# Tuning a minibinder against cysteine dioxygenase

The target is cysteine dioxygenase from *Bacillus subtilis*.

Target sequence: MELYECIQDIFGGLKNPSVKDLATSLKQIPNAAKLSQPYIKEPDQYAYGRNAIYRNNELEIIVINIPPNKETTVHDHGQSIGCAMVLEGKLLNSIYRSTGEHAELSNSYFVHEGECLISTKGLIHKMSNPTSERMVSLHVYSPPLEDMTVFEEQKEVLENS

Starting binder: NIPGNRVLRSKEELRQEIERRLEGLTPASRRTFEEFAAFVARELEELTEDNEPDRILLEIIAGQLRGFAGSDEIRDRLPPGASQAAFVAALQAN

Predicted starting complex, target first:
Amino acid sequence: MELYECIQDIFGGLKNPSVKDLATSLKQIPNAAKLSQPYIKEPDQYAYGRNAIYRNNELEIIVINIPPNKETTVHDHGQSIGCAMVLEGKLLNSIYRSTGEHAELSNSYFVHEGECLISTKGLIHKMSNPTSERMVSLHVYSPPLEDMTVFEEQKEVLENS
Amino acid sequence: NIPGNRVLRSKEELRQEIERRLEGLTPASRRTFEEFAAFVARELEELTEDNEPDRILLEIIAGQLRGFAGSDEIRDRLPPGASQAAFVAALQAN
């Protein structure tokens, strides 16, 4: 079975999905890492590979490939909620607090193969790969991504308790 | 995947684990995680039945909170004023 057929069957009928709907749907994809292999793109215009493989009125699904020592921008997801599942490697997720056009780093933690991360509305984060192996993840956002904000990062020491 | 080797936790066991992990976060981490914590509180309050979607969401939440708690422990072991690079290196060192 092809990844696109699985996605259409699992996600195609969702209407106004909740975070729970998105997360459980991602977990339903059989052999997601293997099925995603043909859809993994190498970096082209960005420091990482990004392949939007499915979009309907309710949601968008993206395969992300972050090579060693590469990262995304610090960004939010506009009005969208989301869930991502790590398929290969591990992802360093860094959470930020906005101060306007800038964002201060608050904390970072790793998301390992088979684990998910949840993006609530308004969450500001950066995904990075400080390891020696690529990181591949499968992301779903609802509604489809639009009007994301990119923040300038304040490169400060992490905030203490 | 190894079918049959995974012990599935009940929804109540996961709820208790999630509450314990959330209570274990430092005040700074709770402020960082404020909107996620509010989401968690709503989901825990809305649980009405023991079903696979609720269990899957709870396991994901527990994993995310475990990541935050682990990061707090590592940060507490670092010298005052440590850089982000030093923190990331410590996270990688396991």

All structures and binding outcomes here come from computation rather than measurement.

## The contacts around target Tyr109

Trial 1 makes Ser29His+Pro53Gln+Gln64Tyr+Ser71His in the starting binder, the first parent. Ser29 hydrogen-bonds to target Asn107, Pro53 rests on target Lys20 and Thr24, and Ser71 bonds to the target's Ser108 backbone. Gln64 hydrogen-bonds to target Tyr109 and the Ile118 backbone.

Predicted affinity falls sharply, and the parent stays. Tyr64 lies against target Ile95 and Tyr109 and gains a backbone bond with Asn107, but the original hydrogen bonds of binder positions 29, 64 and 71 vanish. Their loss may explain the fall, though no mutation can be blamed alone.

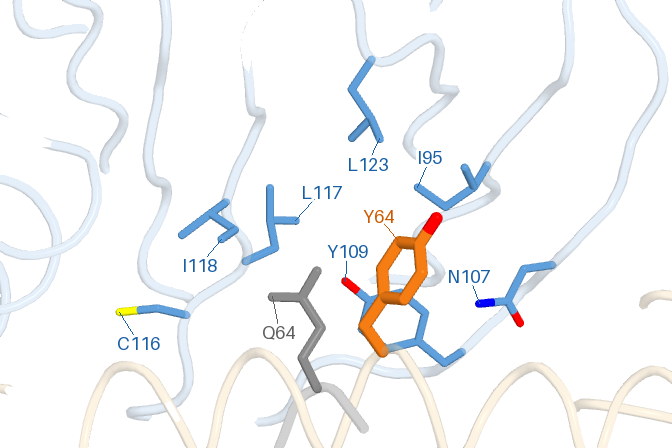
Gln64Tyr, with the old side chain gray, the new one orange, and target residues including Ile95, Tyr109 and Ile118 blue. Throughout, dashed lines are the polar contacts of just the one model drawn; the discussion ignores those that don't recur across predictions.

Trial 2 is Glu35Asn+Ser71Gln+Ser83Arg+Leu91Tyr. Glu35 grazes target Thr120 and Lys121, Ser71 bonds to target Ser108, Ser83 has no lasting partner, and Leu91 covers target Ser108 and Phe110.

The variant is far inferior by the score and is dropped. Arg83 reaches target Leu105 and Tyr91 meets target Tyr109 and Phe110, but the binder shifts, losing the Ser71 bond and Phe36's contact with target Ile118. The larger side chains may not fit the original arrangement.

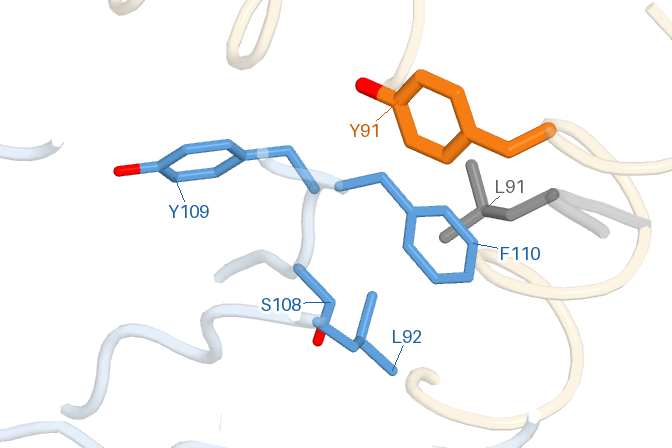
Leu91Tyr beside target Leu92, Ser108, Tyr109 and Phe110.

Trial 3 combines Arg31Glu+Glu35Asp+Gly67Ala+Ser71Ala. Arg31 has no stable contact, Glu35 skims target Thr120 and Lys121, Gly67 skims target Tyr109, and Ser71 bonds to target Ser108.

Predicted affinity is essentially unchanged, so the parent stays. Glu31 meets target Arg97 and Ala67 settles on target Tyr109, perhaps offsetting the loss of Ser71's hydrogen bond and of Gln64's bond to that tyrosine.

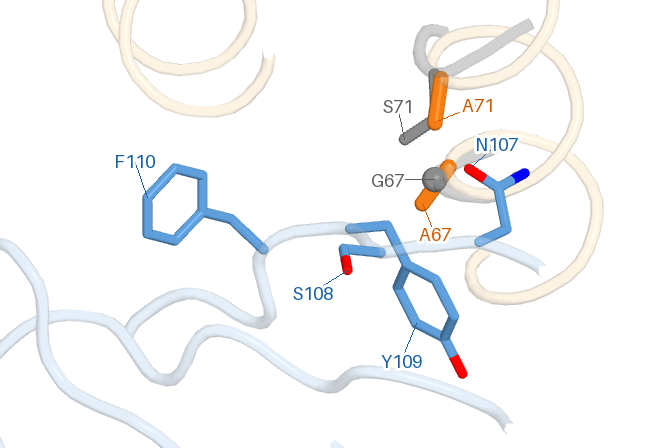
Gly67Ala+Ser71Ala along target Asn107 to Phe110.

## Helix 2 and the target loop at Thr120

Trial 4 tests Phe39Leu, where the binder's ring touches target Val19, Ile118 and Thr120.

This is expected to be a weaker binder and is set aside. Of those partners, Leu39 keeps only Val19, suggesting that leucine is too small to span the patch.

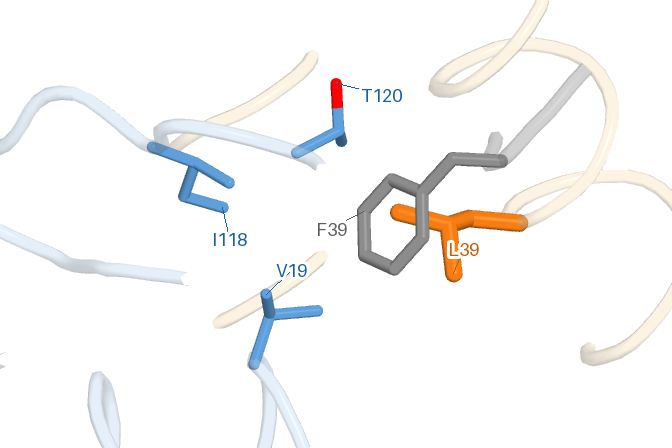
Phe39Leu facing target Val19, Ile118 and Thr120.

Trial 5 makes Glu35Arg, replacing the glutamate that brushes target Thr120 and Lys121.

Predicted affinity rises, and this becomes the parent. Arg35 rests against target Gly122, while Gln64 gains packing with target Ile118 and Gln84 a hydrogen bond to target Ser108. No salt bridge appears, so arginine's reach may matter more than its charge.

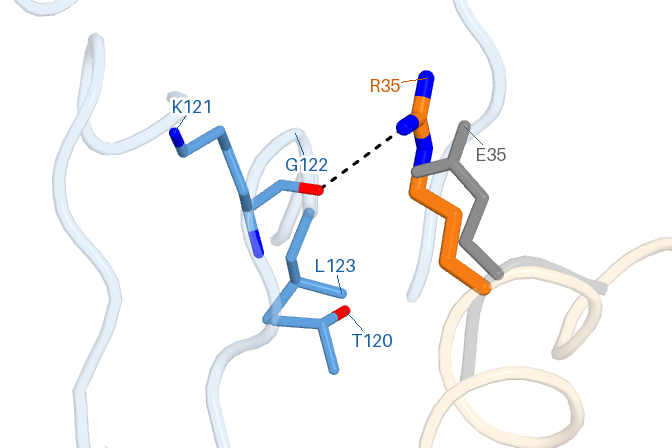
Glu35Arg by the target loop from Thr120 to Leu123.

## Helix 4 and its surroundings

Trial 6 introduces Pro3Ser+Pro53Glu+Gln84Glu+Gln92Leu. Pro3 has no lasting partner, and Pro53 now only brushes target Lys20 and Thr24. Gln84 touches target Leu105 and bonds to Ser108; the binder's Gln92 lies on target Phe110 and Pro130, bonding to the latter's backbone.

By the score, the result is inferior, and it is discarded. Glu53 touches target Thr24 and binder Leu92 retains target Phe110, but both glutamines' hydrogen bonds are gone. Glu84 also sits near target Glu156, where repulsion probably adds to the cost.

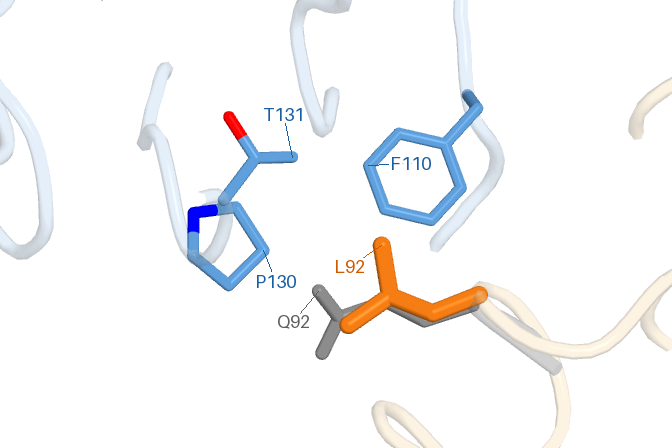
Gln92Leu beside target Phe110, Pro130 and Thr131.

Trial 7 is Gly81Tyr, at a binder loop position with no persistent target contact.

Predicted affinity falls, so glycine stays. Tyr81 finds no stable partner either, and Gln64 loses packing against target Leu117 and Ile118. The local contacts offer no explanation, though the loop may need glycine's flexibility.

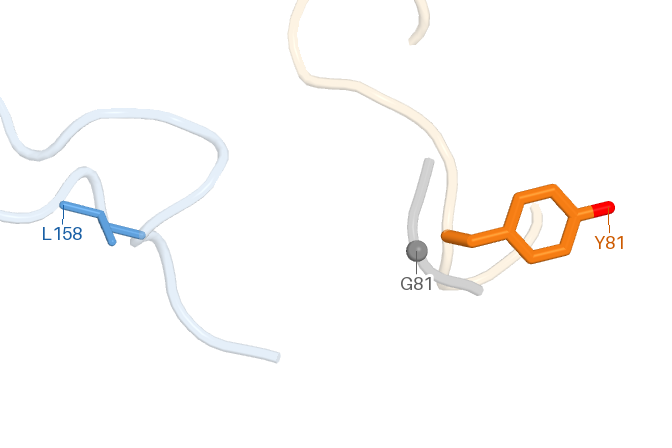
Gly81Tyr shown with target Leu158.

Trial 8 brings Ile18Val+Glu23Ala+Asp72Leu+Val88Ile. Ile18 and Glu23, in helix 1, lie outside the interface. Asp72 grazes target Asn107, and Val88 sits on target Leu92 and Pro130.

A stronger binder is expected, and all four mutations pass into the parent. Leu72 packs against target Asn107, and Ile88 keeps valine's partners. Elsewhere, Phe36 gains target Ile95 and Tyr109, while Arg35 leaves target Gly122 and approaches Arg97. Fuller hydrophobic packing plausibly helps, but this trial cannot divide the credit.

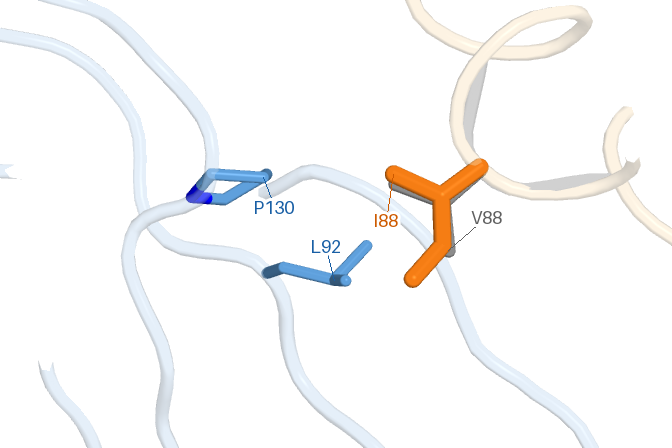
Val88Ile against target Leu92 and Pro130.

## Along helices 2 and 3

Trial 9 tests Gln16Arg+Glu43Pro+Glu45Ala+Gly67Ala. Glu43 touches target Val19 and Thr120, Gly67 skims target Tyr109, and the other two lack regular partners.

This variant is inferior by the score and is not kept. Pro43 adds target Ile118 and Ala67 meets target Tyr109, but Pro53 loses its contacts, and the salt bridge to target Lys20 passes from binder Asp54 to Asp50. Proline, lacking a backbone NH, may distort helix 2 and displace the start of helix 3.

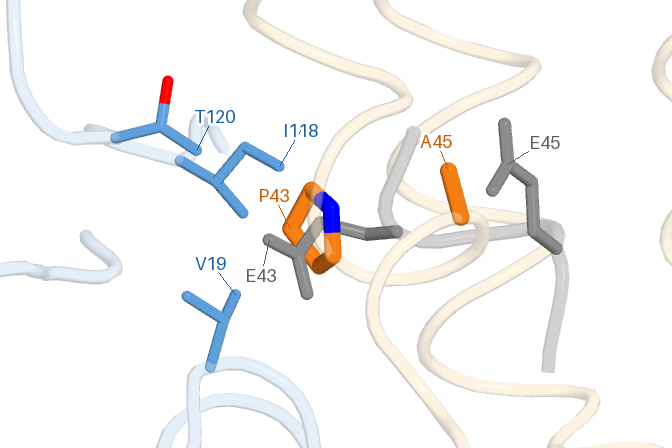
Glu43Pro+Glu45Ala shown with target Val19, Ile118 and Thr120.

Trial 10 tests Ser10Ala+Arg42Pro+Gly67Ala+Ser71Ala. Ser10 and Arg42 make no lasting contact. Gly67 skims target Tyr109, while Ser71 leans on that ring and bonds to the target's Ser108 backbone.

Predicted affinity rises slightly, giving a new parent. Ala67 and Ala71 both rest on target Tyr109; Phe36 gains target Leu123, and Leu57 gains target Val19. Alanine suits a helix pressed against a ring, yet this pair brought no net gain in trial 3, so the accompanying mutations or the changed parent probably matter. Proline appears tolerated at position 42.

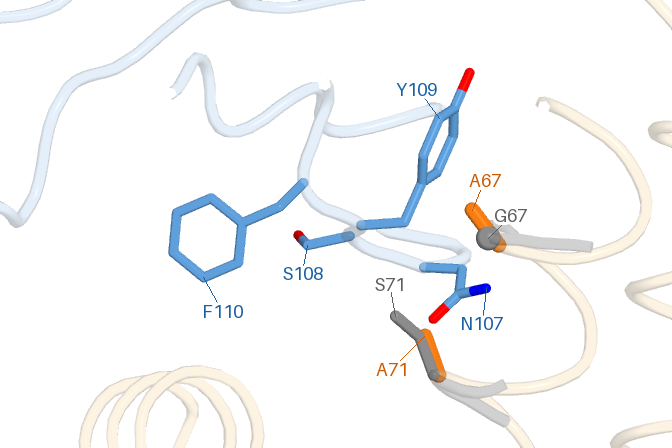
Gly67Ala+Ser71Ala opposite target Asn107, Ser108, Tyr109 and Phe110.

Trial 11 makes Glu43Val+Ile56Thr+Ile60Asp+Gln64Leu. Glu43 touches target Val19, Ile56 target Thr24 and Lys27, and Ile60 target Cys116. Gln64 contacts target Leu117 and bonds to Tyr109 and the Ile118 backbone.

The variant is expected to be a far weaker binder and is dropped. It cannot be placed reliably on the target, so its contacts are unknown. Putting a charge into hydrophobic packing while removing Gln64's hydrogen bonds is a plausible cause.

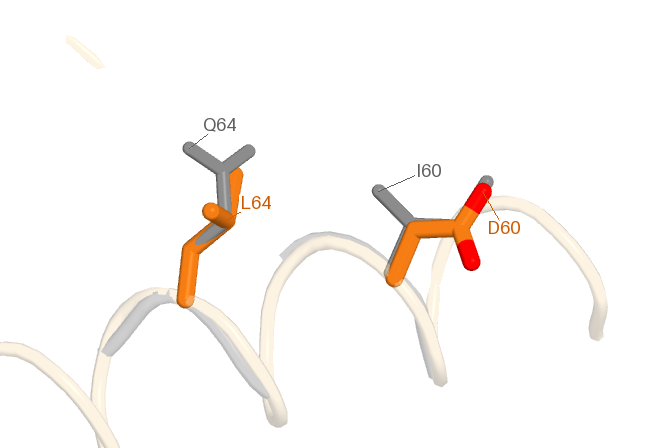
Ile60Asp+Gln64Leu, with the parent overlaid on the new pose and no target residue near enough to draw.

Trial 12 combines Phe39Lys+Glu43Asn+Phe68Lys+Leu72His. Phe39 now lies on target Gly122 and Leu123, with a backbone bond to Thr120, and Glu43 touches target Val19. Phe68 spans target Ile95, Asn107 and Tyr109, while Leu72 meets that same asparagine.

Predicted affinity falls, leaving the parent in place. His72 gains a hydrogen bond to target Asn107, but Lys68 loses that residue, Lys39 loses target Gly122, and Asn43 disengages. Flexible, charged lysines probably replace the rings' packing poorly.

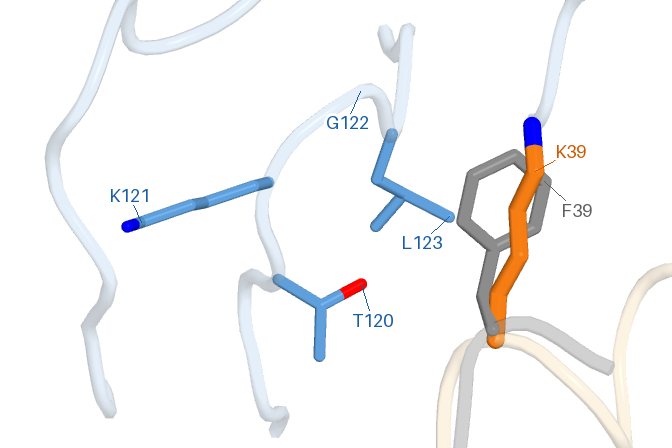
Phe39Lys beside target Thr120, Gly122 and Leu123.

## The edge at target Leu123 and Arg97

Trial 13 is Phe39His, changing the ring that lies on target Gly122 and Leu123.

The two designs are comparable by the score, and Phe39 stays. His39 keeps target Leu123 and the backbone bond to Thr120. Lysine kept these too, so trial 12's fall may stem from its other mutations. Alongside the leucine result, obtained in an earlier parent, this suggests that a flat ring suits the position.

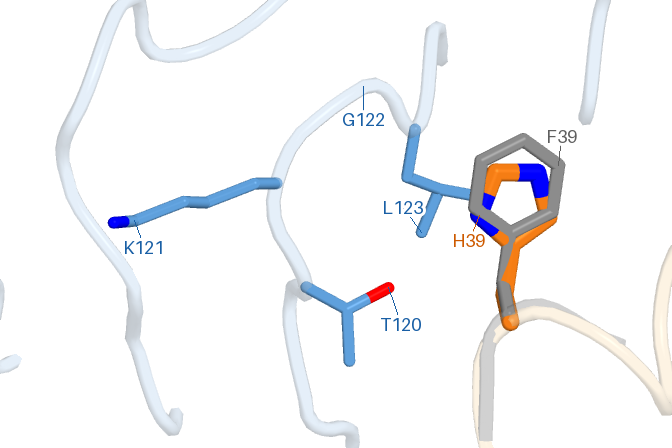
Phe39His at the target loop from Thr120 to Leu123.

Trial 14 makes Arg35Glu. The binder's arginine currently rests against target Arg97, bringing two positive charges together.

Predicted affinity holds level, and the parent is retained. Glu35 forms a salt bridge with target Arg97, which also gains a hydrogen bond from binder Thr32. The cost of stripping water from the charges may cancel their attraction. Arginine's advantage in trial 5 seems to have depended on that parent, where it reached target Gly122.

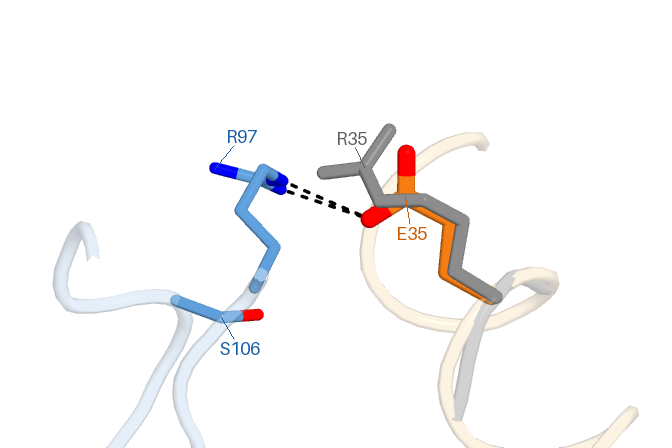
Arg35Glu with target Arg97 and Ser106.

Trial 15 introduces Ala10Ser+Glu34Arg+Arg35Glu+Ile88Val. Ala10 and Glu34 lack stable partners, Arg35 touches target Arg97, and Ile88 covers target Leu92 and Pro130.

An equally strong binder is expected, more or less, so the parent stays. Glu35 again forms the salt bridge, and Val88 keeps isoleucine's partners. Unless effects cancel, neither Ala10 nor Ile88 seems essential to the earlier gains.

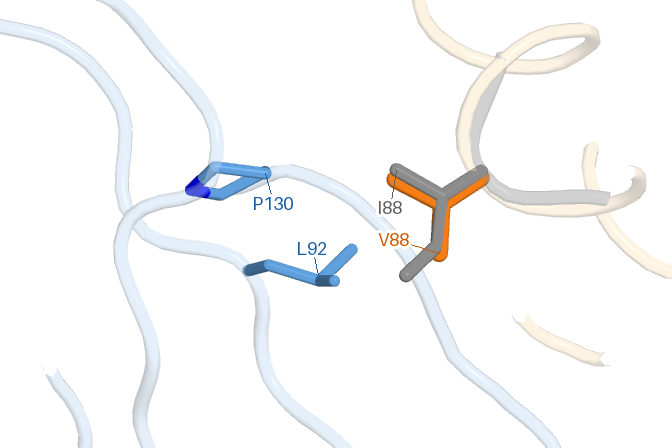
Ile88Val facing target Leu92 and Pro130.

## The interface as a whole

The best design comes from trial 10 and is far superior to the start by the score. It carries Ser10Ala+Ile18Val+Glu23Ala+Glu35Arg+Arg42Pro+Gly67Ala+Ser71Ala+Asp72Leu+Val88Ile, and its interface is predicted with confidence.

Final binder: NIPGNRVLRAKEELRQEVERRLAGLTPASRRTFERFAAFVAPELEELTEDNEPDRILLEIIAGQLRAFAGALEIRDRLPPGASQAAFIAALQAN

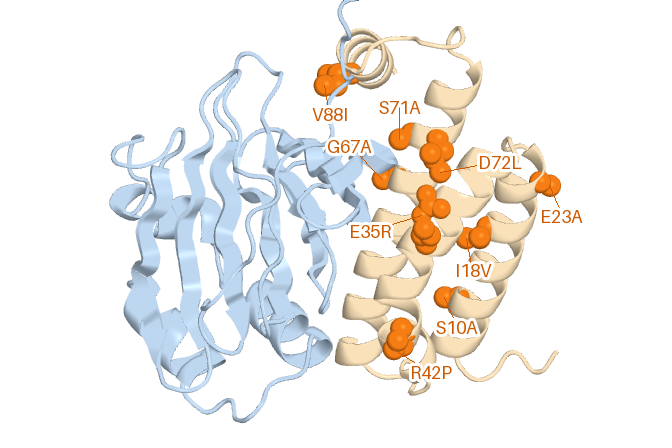
The final complex, with the target pale blue, the binder pale orange, and side chains that differ from the start as orange spheres.

The predictions favor broad hydrophobic packing secured by a few polar contacts. Rings at binder positions 36, 39 and 68 cover target Ile95, Tyr109 and Leu123. Aliphatic side chains at 56, 57, 60 and 61 meet the target's Val19 helix and Cys116 to Ile118 strand. Alanines fit at 67 and 71, leucine at 72 and 91, and valine or isoleucine at 88. The favored designs keep hydrogen-bonding glutamines at 64 and 84, and Asp54 paired with target Lys20. Position 35 accepts arginine or glutamate in the final setting.

The predictions disfavor leucine at 39 and tyrosine at 81. Less certainly, because these mutations came in groups, they argue against replacing Gln64, placing charge at 60 or 68, setting an acid near target Glu156, or putting proline at 43.